An arginine stood out on the helical site that a nanobody was modelled to cover, pairing with a binder aspartate while lying against a binder phenylalanine. The target was the co-chaperone DjlA N-terminal domain-containing protein from a Myxococcales bacterium. Binding was never measured; every structure and outcome described here was predicted by computer.

Target sequence: MLDKAVSKRRFKGMLARVFSDGVVNDAEAEEVRAILSSGELTPDEVKDVIADFVQLTWRVTVADSEISEREKVRLREIVRVLEIPQSTLPPAWAEALLQP

Starting nanobody: QVQLQESGGGLVQAGGSLRLSCAASGTTVSNRFAGWYRQAPGKEREFVATISSGDMALYADSVKGRFTISRDNAKNTVYLQMNSLKPEDTAVYYCAVDRSDDPNSWDPDYYWGQGTQVTVSS

Predicted structure:
């Protein structure tokens, strides 16, 4: 079995790539789910990587003075594809998505 | 006192490469969010790249595939490797390092460098 650091790096790279365009197609969503079910990482390791990615994405999104439509799509797709519980997100996340 | 010192900017022809460095003192770059932003004349500062406390990287669409952010914790330095440079990459580039080491902080609050000029000629 390969080094956990290598497996984490692969998963991080996949998250960055899959969510880079905003919209996530069915093939990309299945790619994410396949890694999640692969057993290469423990559930806790998966949770930690996802939490880091979610925080990174949010901090980048809100650091700018205005949230673009592409950024809004990206935030929505992250929640949809990764099945992120709303209770784990800052309240401002939902507020940002309601703005046209 | 925290200081972020950018270096590595300059004039380069389109298609060329530059590597920016951000050496930090008074704070560590390890286990912190860090990033690069840029500001072209007459425009607002815009996101370029960031690296999370867990070493995950995220890039603006305009630089994806051409730029790579990294850090060297032993040198307390954050890097931006810029390849395939275009005239529209011309800007002052700023290093940003998170003031907080709290992994549960959602609000970005950064120390900022003074900036380094990157000019890409056509």
């Amino acid at each position: 079995m390969l080094d956990k650091a290598v497996s984490k790096r692969r998963f991080k790279g996949m998250l960055a790539r899959v969510f880079s365009d905003g919209v996530v197609n069915d093939a990309e969503a299945e790619e994410v789910r396949a890694i999640l079910s692969s057993g290469e990482l423990t559930p806790d390791e998966v949770k930690d990587v996802i939490a880091d990615f979610v925080q990174l994405t949010w901090r980048v999104t809100v650091a700018d003075s205005e949230i673009s439509e592409r950024e809004k799509v990206r935030l929505r797709e992250i929640v949809r594809v990764l099945e992120i519980p709303q209770s784990t997100l800052p309240p401002a996340w939902a507020e940002a998505l309601l703005q046209p | 006192q925290v200081q972020l010192q950018e270096s590595g900017g300059g004039l380069v022809q389109a298609g060329g490469s530059l590597r920016l460095s951000c050496a930090a003192s008074g704070t560590t770059v390890s286990n912190r969010f860090a990033g690069w932003y840029r500001q072209a004349p007459g425009k607002e500062r815009e996101f370029v790249a960031t690296i999370s406390s867990g070493d995950m990287a995220l890039y603006a669409d305009s630089v994806k595939g051409r730029f790579t952010i990294s850090r060297d914790n032993a040198k307390n330095t954050v890097y931006l490797q810029m390849n395939s440079l275009k005239p529209e990459d011309t800007a002052v580039y700023y290093c940003a390092v998170d003031r907080s080491d709290d992994p549960n902080s959602w609000d970005p609050d950064y120390y900022w460098g003074q900036g380094t000029q990157v000019t890409v000629s056509s």

That arginine, Arg59, shared a helical stretch of the target with Asp52, Gln55, Leu56 and Val60, which the nanobody met through its three CDR loops and its framework. Every replacement was made in the nanobody, numbered sequentially and not by an antibody scheme. Each variant was built on and compared with the best design so far, called the reference.

Phe33Pro replaced the CDR1 ring that rested on target Gln55, Leu56 and Arg59. The modelled interface deteriorated sharply, and the nanobody could no longer be placed with confidence. Proline probably could not cover the same surface, and may also have distorted the backbone.

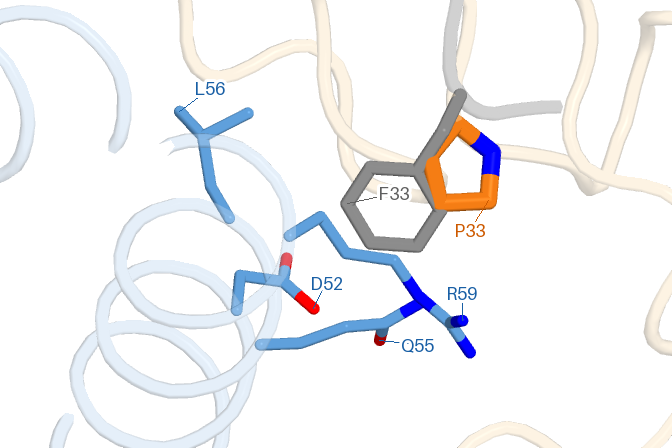
Phe33Pro beside target Asp52, Gln55, Leu56 and Arg59, with the old side chain gray, the new one orange and target residues blue. Each close-up shows one of several predicted models, with close polar atoms joined by dashes; the text counts only contacts that most of the models share.

Met56Ile altered a CDR2 residue lying against target Lys12, Phe53 and Leu56. The modelled interface improved, and this variant became the reference. Isoleucine kept those neighbors and added target Asp52, to which binder Ser53 now formed a hydrogen bond. A branched, less flexible hydrophobe may have settled the loop more snugly against the helix.

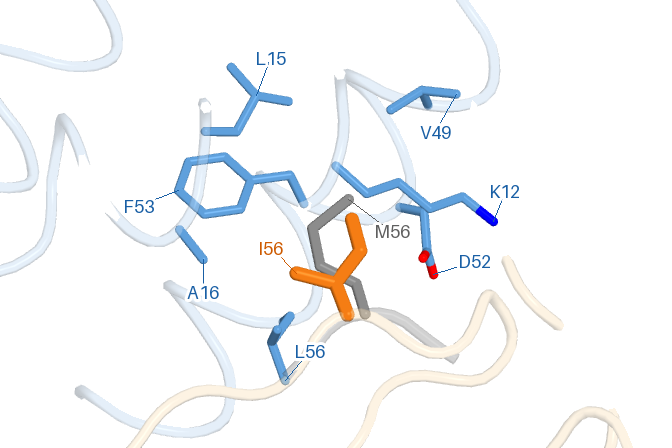
Met56Ile among target Lys12, Asp52, Phe53 and Leu56.

In CDR3, Pro103Ser changed a residue whose backbone formed a hydrogen bond with target Gln55. A large deterioration followed, leaving no reliable model of the complex. Serine offers the same backbone carbonyl, so the loss plausibly came from removing proline's restraint on the loop.

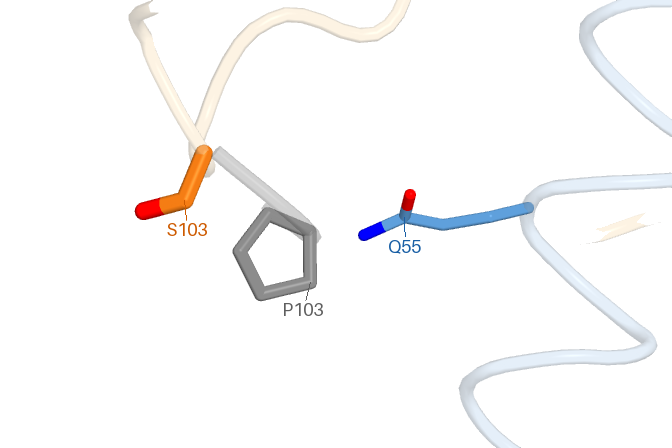
Pro103Ser overlaid on the reference pose, near target Gln55.

Ser52Tyr and Ala57Gly came together in CDR2. The serine had hydrogen-bonded to target Asp52 and touched target Leu56, while the alanine only grazed target Ala16 and Leu56. The modelled interface deteriorated so far that the nanobody's position became uncertain. Tyrosine may have been too bulky, or glycine too flexible.

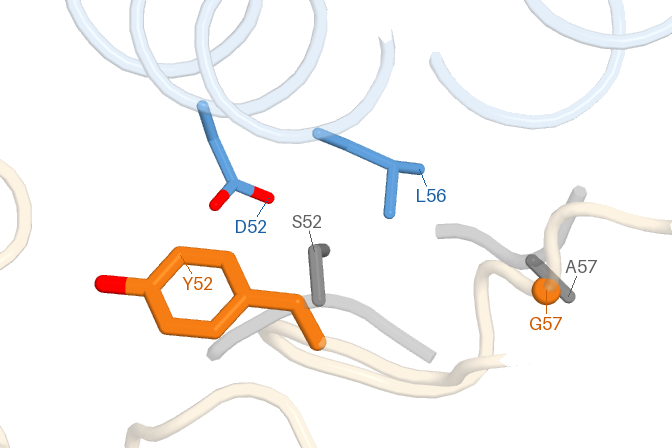
Ser52Tyr and Ala57Gly overlaid on the reference pose, with target Asp52 and Leu56.

Ser52Asn altered the same serine, this time with Asp98Phe, which replaced the CDR3 partner in the salt bridge to target Arg59. The modelled interface deteriorated severely, and no dependable arrangement emerged. Phenylalanine cannot balance the arginine's charge, and asparagine needs more room than serine, so either could have been responsible.

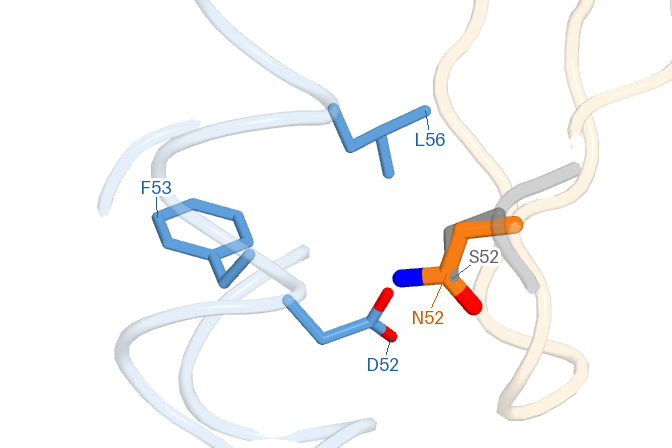
Ser52Asn overlaid on the reference pose, with target Asp52, Phe53 and Leu56.

Asn104Ser and Asp107Pro changed CDR3 residues that had lightly brushed target Gln55 and Arg59, respectively. Together they caused a steep deterioration, with no trustworthy placement of the nanobody. Such faint contacts did not explain the result, although a new proline between binder Trp106 and Pro108 could have reshaped the loop.

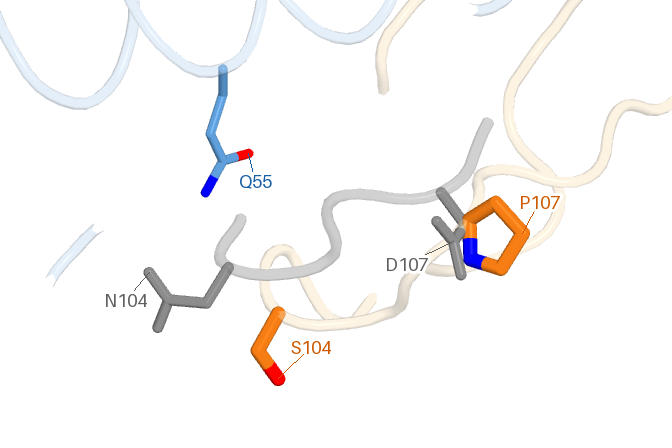
Asn104Ser and Asp107Pro overlaid on the reference pose, near target Gln55.

Another variant combined Phe33Pro, at the ring covering target Gln55, Leu56 and Arg59, with Trp106Tyr. The CDR3 tryptophan had nestled among target Val54, Gln55, Trp58, Leu89 and Pro90. The modelled interface deteriorated greatly and lost its defined geometry. Because Phe33Pro had done the same alone, the variant said little about tyrosine.

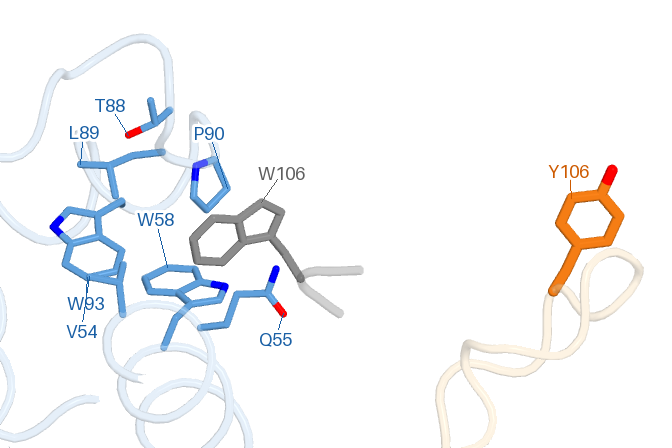
Trp106Tyr overlaid on the reference pose, among target Val54, Gln55, Trp58, Leu89 and Pro90.

Leu58Ser was paired with Ser105Tyr. The CDR2 leucine had contacted target Ala16, Leu56, Thr57 and Val60, and the backbone of the CDR3 serine had hydrogen-bonded to target Arg59. The deterioration was large, and no convincing complex was predicted. A small polar residue probably left the leucine's mostly nonpolar patch uncovered, though crowding by the tyrosine was also possible.

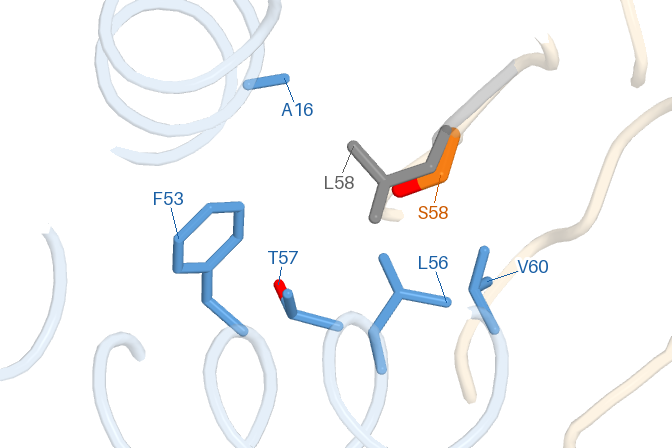
Leu58Ser overlaid on the reference pose, with target Ala16, Leu56, Thr57 and Val60.

Gly54Ala and Asp55Glu each added a carbon to CDR2. The glycine backbone had formed hydrogen bonds with target Lys12 and Asp52, while the binder's aspartate scarcely reached the latter. The modelled interface deteriorated. Alanine kept the backbone bonds and leaned on target Asp52, but binder Ile56 lost its contact with that residue, and the glutamate found no steady partner. A small shift of the loop, or the longer acid near an acidic surface, may have outweighed the added packing.

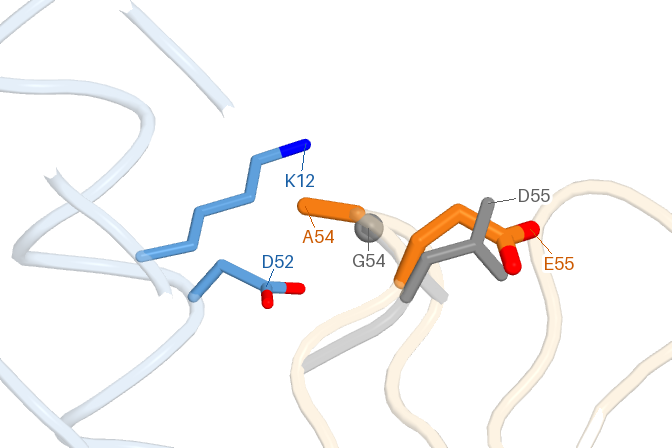
Gly54Ala and Asp55Glu beside target Lys12 and Asp52.

Ala57Trp put a large ring where alanine had only skimmed target Ala16 and Leu56. The modelled interface deteriorated markedly. Tryptophan touched those residues just as faintly, and binder Ser53 lost its hydrogen bond to target Asp52. The extra bulk seemed to disturb CDR2 without covering useful surface.

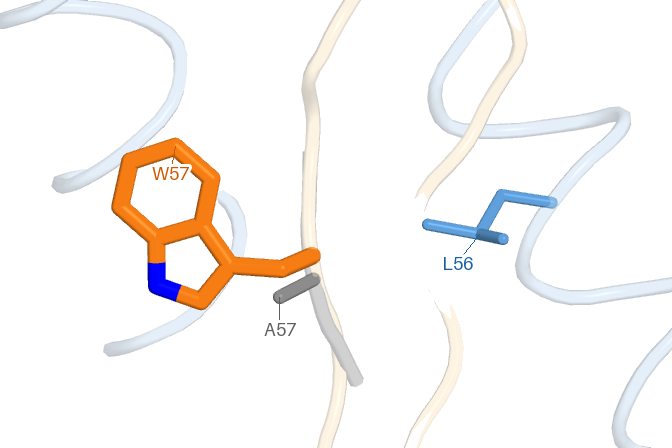
Ala57Trp near target Leu56.

Trp106Leu exchanged the ring held among target Val54, Gln55, Trp58, Leu89 and Pro90 for an aliphatic side chain. The modelled interface deteriorated drastically, leaving the nanobody without a clear position. Hydrophobicity alone was apparently insufficient, perhaps because leucine could not span the helix and neighboring loop as the broad indole had.

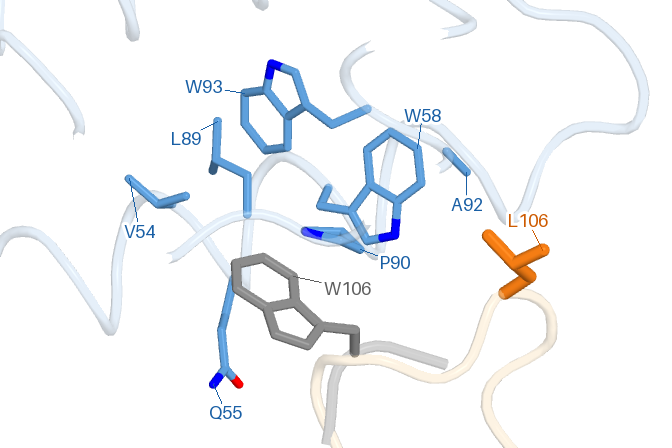
Trp106Leu overlaid on the reference pose, among target Val54, Gln55, Trp58, Leu89 and Pro90.

Asp98Asn turned the acid paired with target Arg59 into an amide. The result was a severe deterioration, with no reliable placement. Since asparagine nearly matches aspartate in size and can still form hydrogen bonds, the negative charge was probably what mattered.

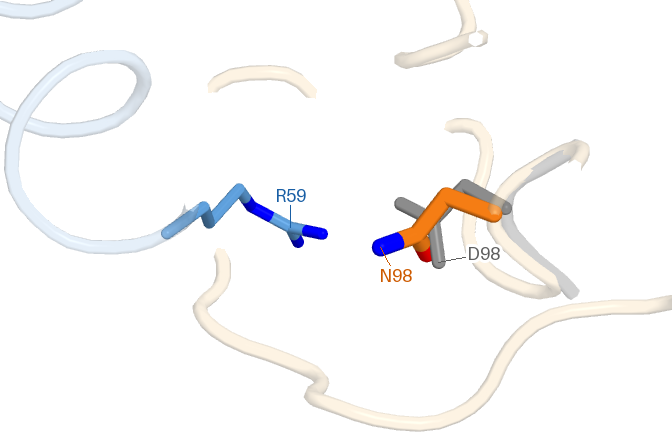
Asp98Asn overlaid on the reference pose, facing target Arg59.

Ser52Val changed only the serine that bonded to target Asp52 and touched target Leu56. The modelled interface deteriorated heavily, and the complex became ill defined. Valine lacks a hydroxyl and, like the tyrosine and asparagine tried earlier, is larger than serine. The position appeared to need a hydrogen-bond donor small enough for a tight space.

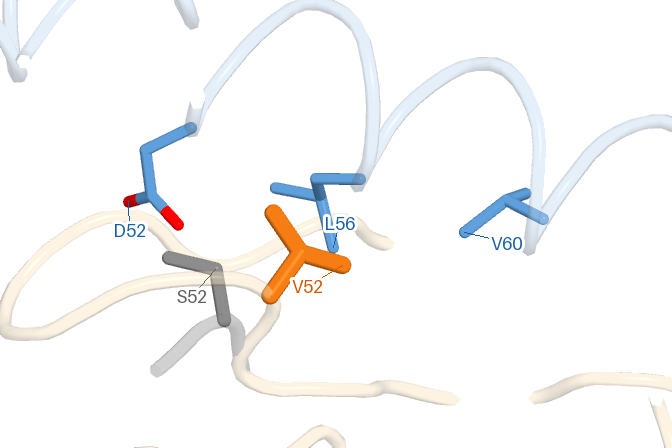
Ser52Val overlaid on the reference pose, with target Asp52, Leu56 and Val60.

Ser53Gly and Gly54Gln replaced a serine hydrogen-bonded to target Asp52 and a glycine whose backbone engaged target Lys12 and Asp52. The modelled interface improved greatly, and both replacements joined Met56Ile in the new reference. Glutamine retained the backbone bonds, lay against both partners, and added hydrogen bonds to target Lys12 and the backbone of target Asp48. Binder Gly53 only grazed target Asp52. Elsewhere, binder Trp106 gained a backbone hydrogen bond to target Trp58, while binder Ile56 lost contact with target Asp52 and binder Pro103 lost its bond to target Gln55.

A long, neutral amide plausibly suited this patch of mixed charges, and the relocated glycine may have helped the loop turn. Neither replacement was tried alone, so the gain belonged to the pair.

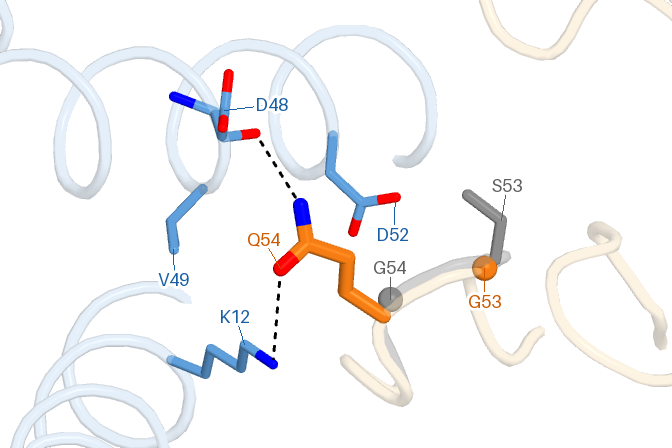
Ser53Gly and Gly54Gln beside target Lys12, Asp48, Val49 and Asp52.

On this reference, Ser52Val was combined with Ala57Val. The serine still engaged target Asp52 and Leu56, and the alanine still skimmed target Ala16 and Leu56. The modelled interface deteriorated sharply, with no credible arrangement of the two proteins. Given its earlier effect alone, Ser52Val could have sufficed, leaving the role of Ala57Val unknown.

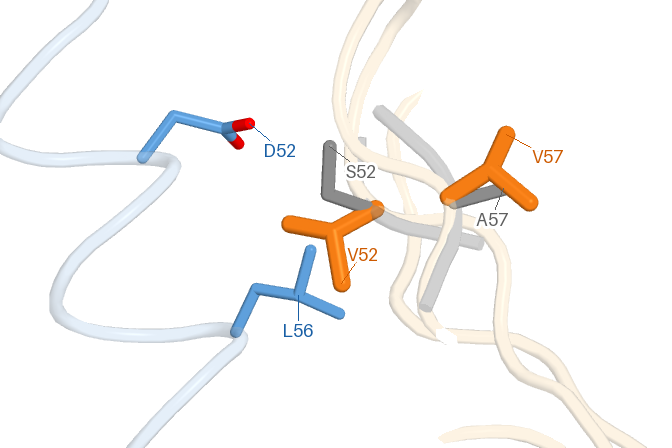
Ser52Val and Ala57Val overlaid on the reference pose, with target Asp52 and Leu56.

Gln54Val replaced the glutamine that reached target Lys12, Asp48 and Asp52. The deterioration was large, and the predicted placement became unreliable. Valine's short, nonpolar side chain cannot make the amide's hydrogen bonds. Since glycine had been tolerated here in earlier references, branching close to the backbone may also have strained the turn.

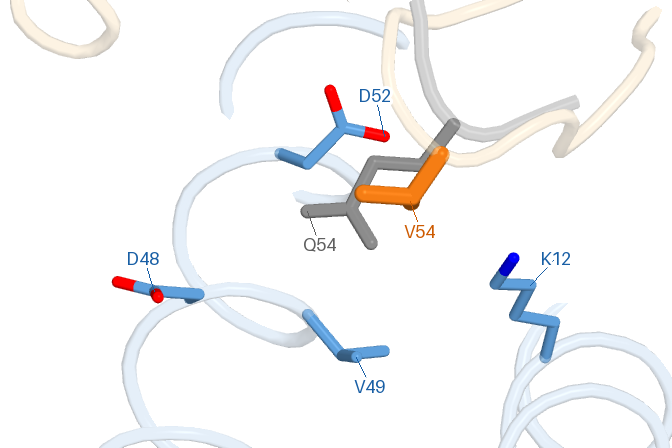
Gln54Val beside target Lys12, Asp48, Val49 and Asp52.

Ser30Arg changed a CDR1 residue with no persistent target contact. The modelled interface was essentially unchanged in quality, and the reference was retained. Arginine found no partner either, probably because it lay too far from the target. A hydrogen bond between framework Glu44 and target Ser65 disappeared, at no evident cost.

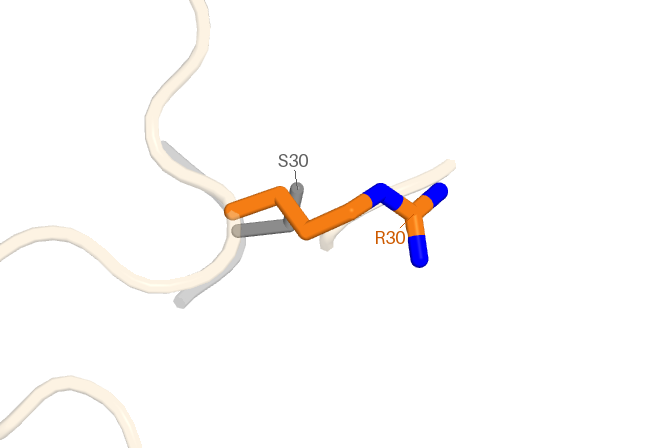
Ser30Arg, with no target residue close enough to be drawn.

Leu58Asp and Asp98Trp replaced the leucine resting on target Ala16, Leu56 and Val60 and the aspartate paired with target Arg59. The modelled interface deteriorated profoundly, and the nanobody had no well-defined position. Putting a charge on a nonpolar patch and removing the salt bridge were both likely penalties, but their shares could not be separated.

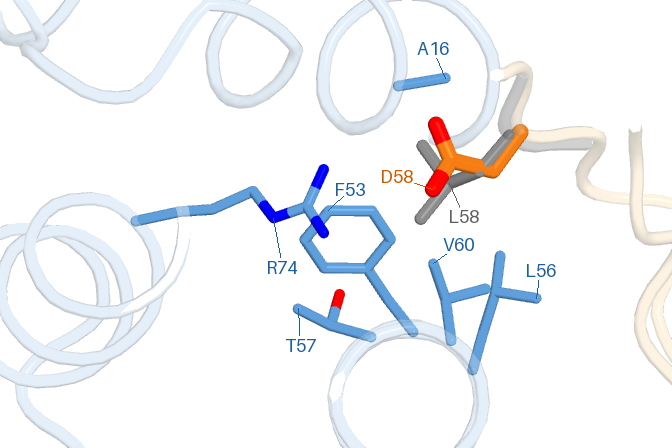
Leu58Asp overlaid on the reference pose, with target Ala16, Leu56, Thr57 and Val60.

The best design carried Ser53Gly, Gly54Gln and Met56Ile, all in CDR2. Its interface was predicted with confidence and was greatly improved over that of the starting nanobody.

Final nanobody: QVQLQESGGGLVQAGGSLRLSCAASGTTVSNRFAGWYRQAPGKEREFVATISGQDIALYADSVKGRFTISRDNAKNTVYLQMNSLKPEDTAVYYCAVDRSDDPNSWDPDYYWGQGTQVTVSS

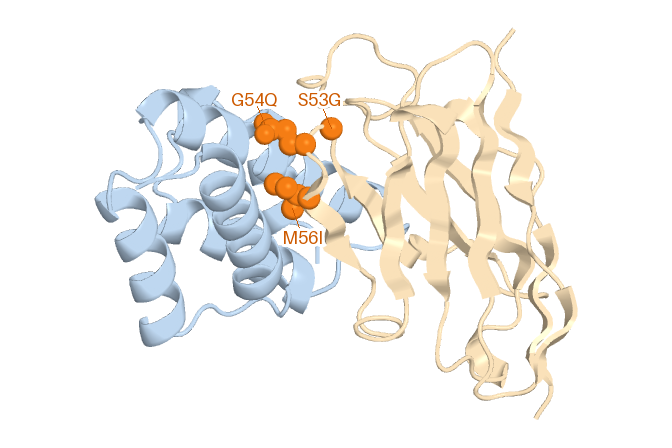
The whole final complex, with the target pale blue, the binder pale orange and the side chains that differ from the start as orange spheres.

The predictions favored a binder that covered the target's nonpolar surface and met the charges around it. Binder Phe33, Ile56 and Leu58 supplied aromatic and aliphatic packing around target Leu56, and binder Trp106 laid a broad ring against target Trp58, Leu89 and Pro90. The preferred polar groups were an acid at binder position 98 for target Arg59, a small hydroxyl at 52 for target Asp52, and glutamine at 54, preceded by glycine, for target Lys12 and Asp48. Framework contacts, including Phe47 on target Val60 and Asp61 with target Arg70, were present but untested.

The predictions disfavored neutralizing binder Asp98, enlarging Ser52, putting valine at 54 or tryptophan at 57, and giving up the rings of Phe33, Pro103 or Trp106. Polar residues at binder position 58 also fared poorly, although only in paired replacements.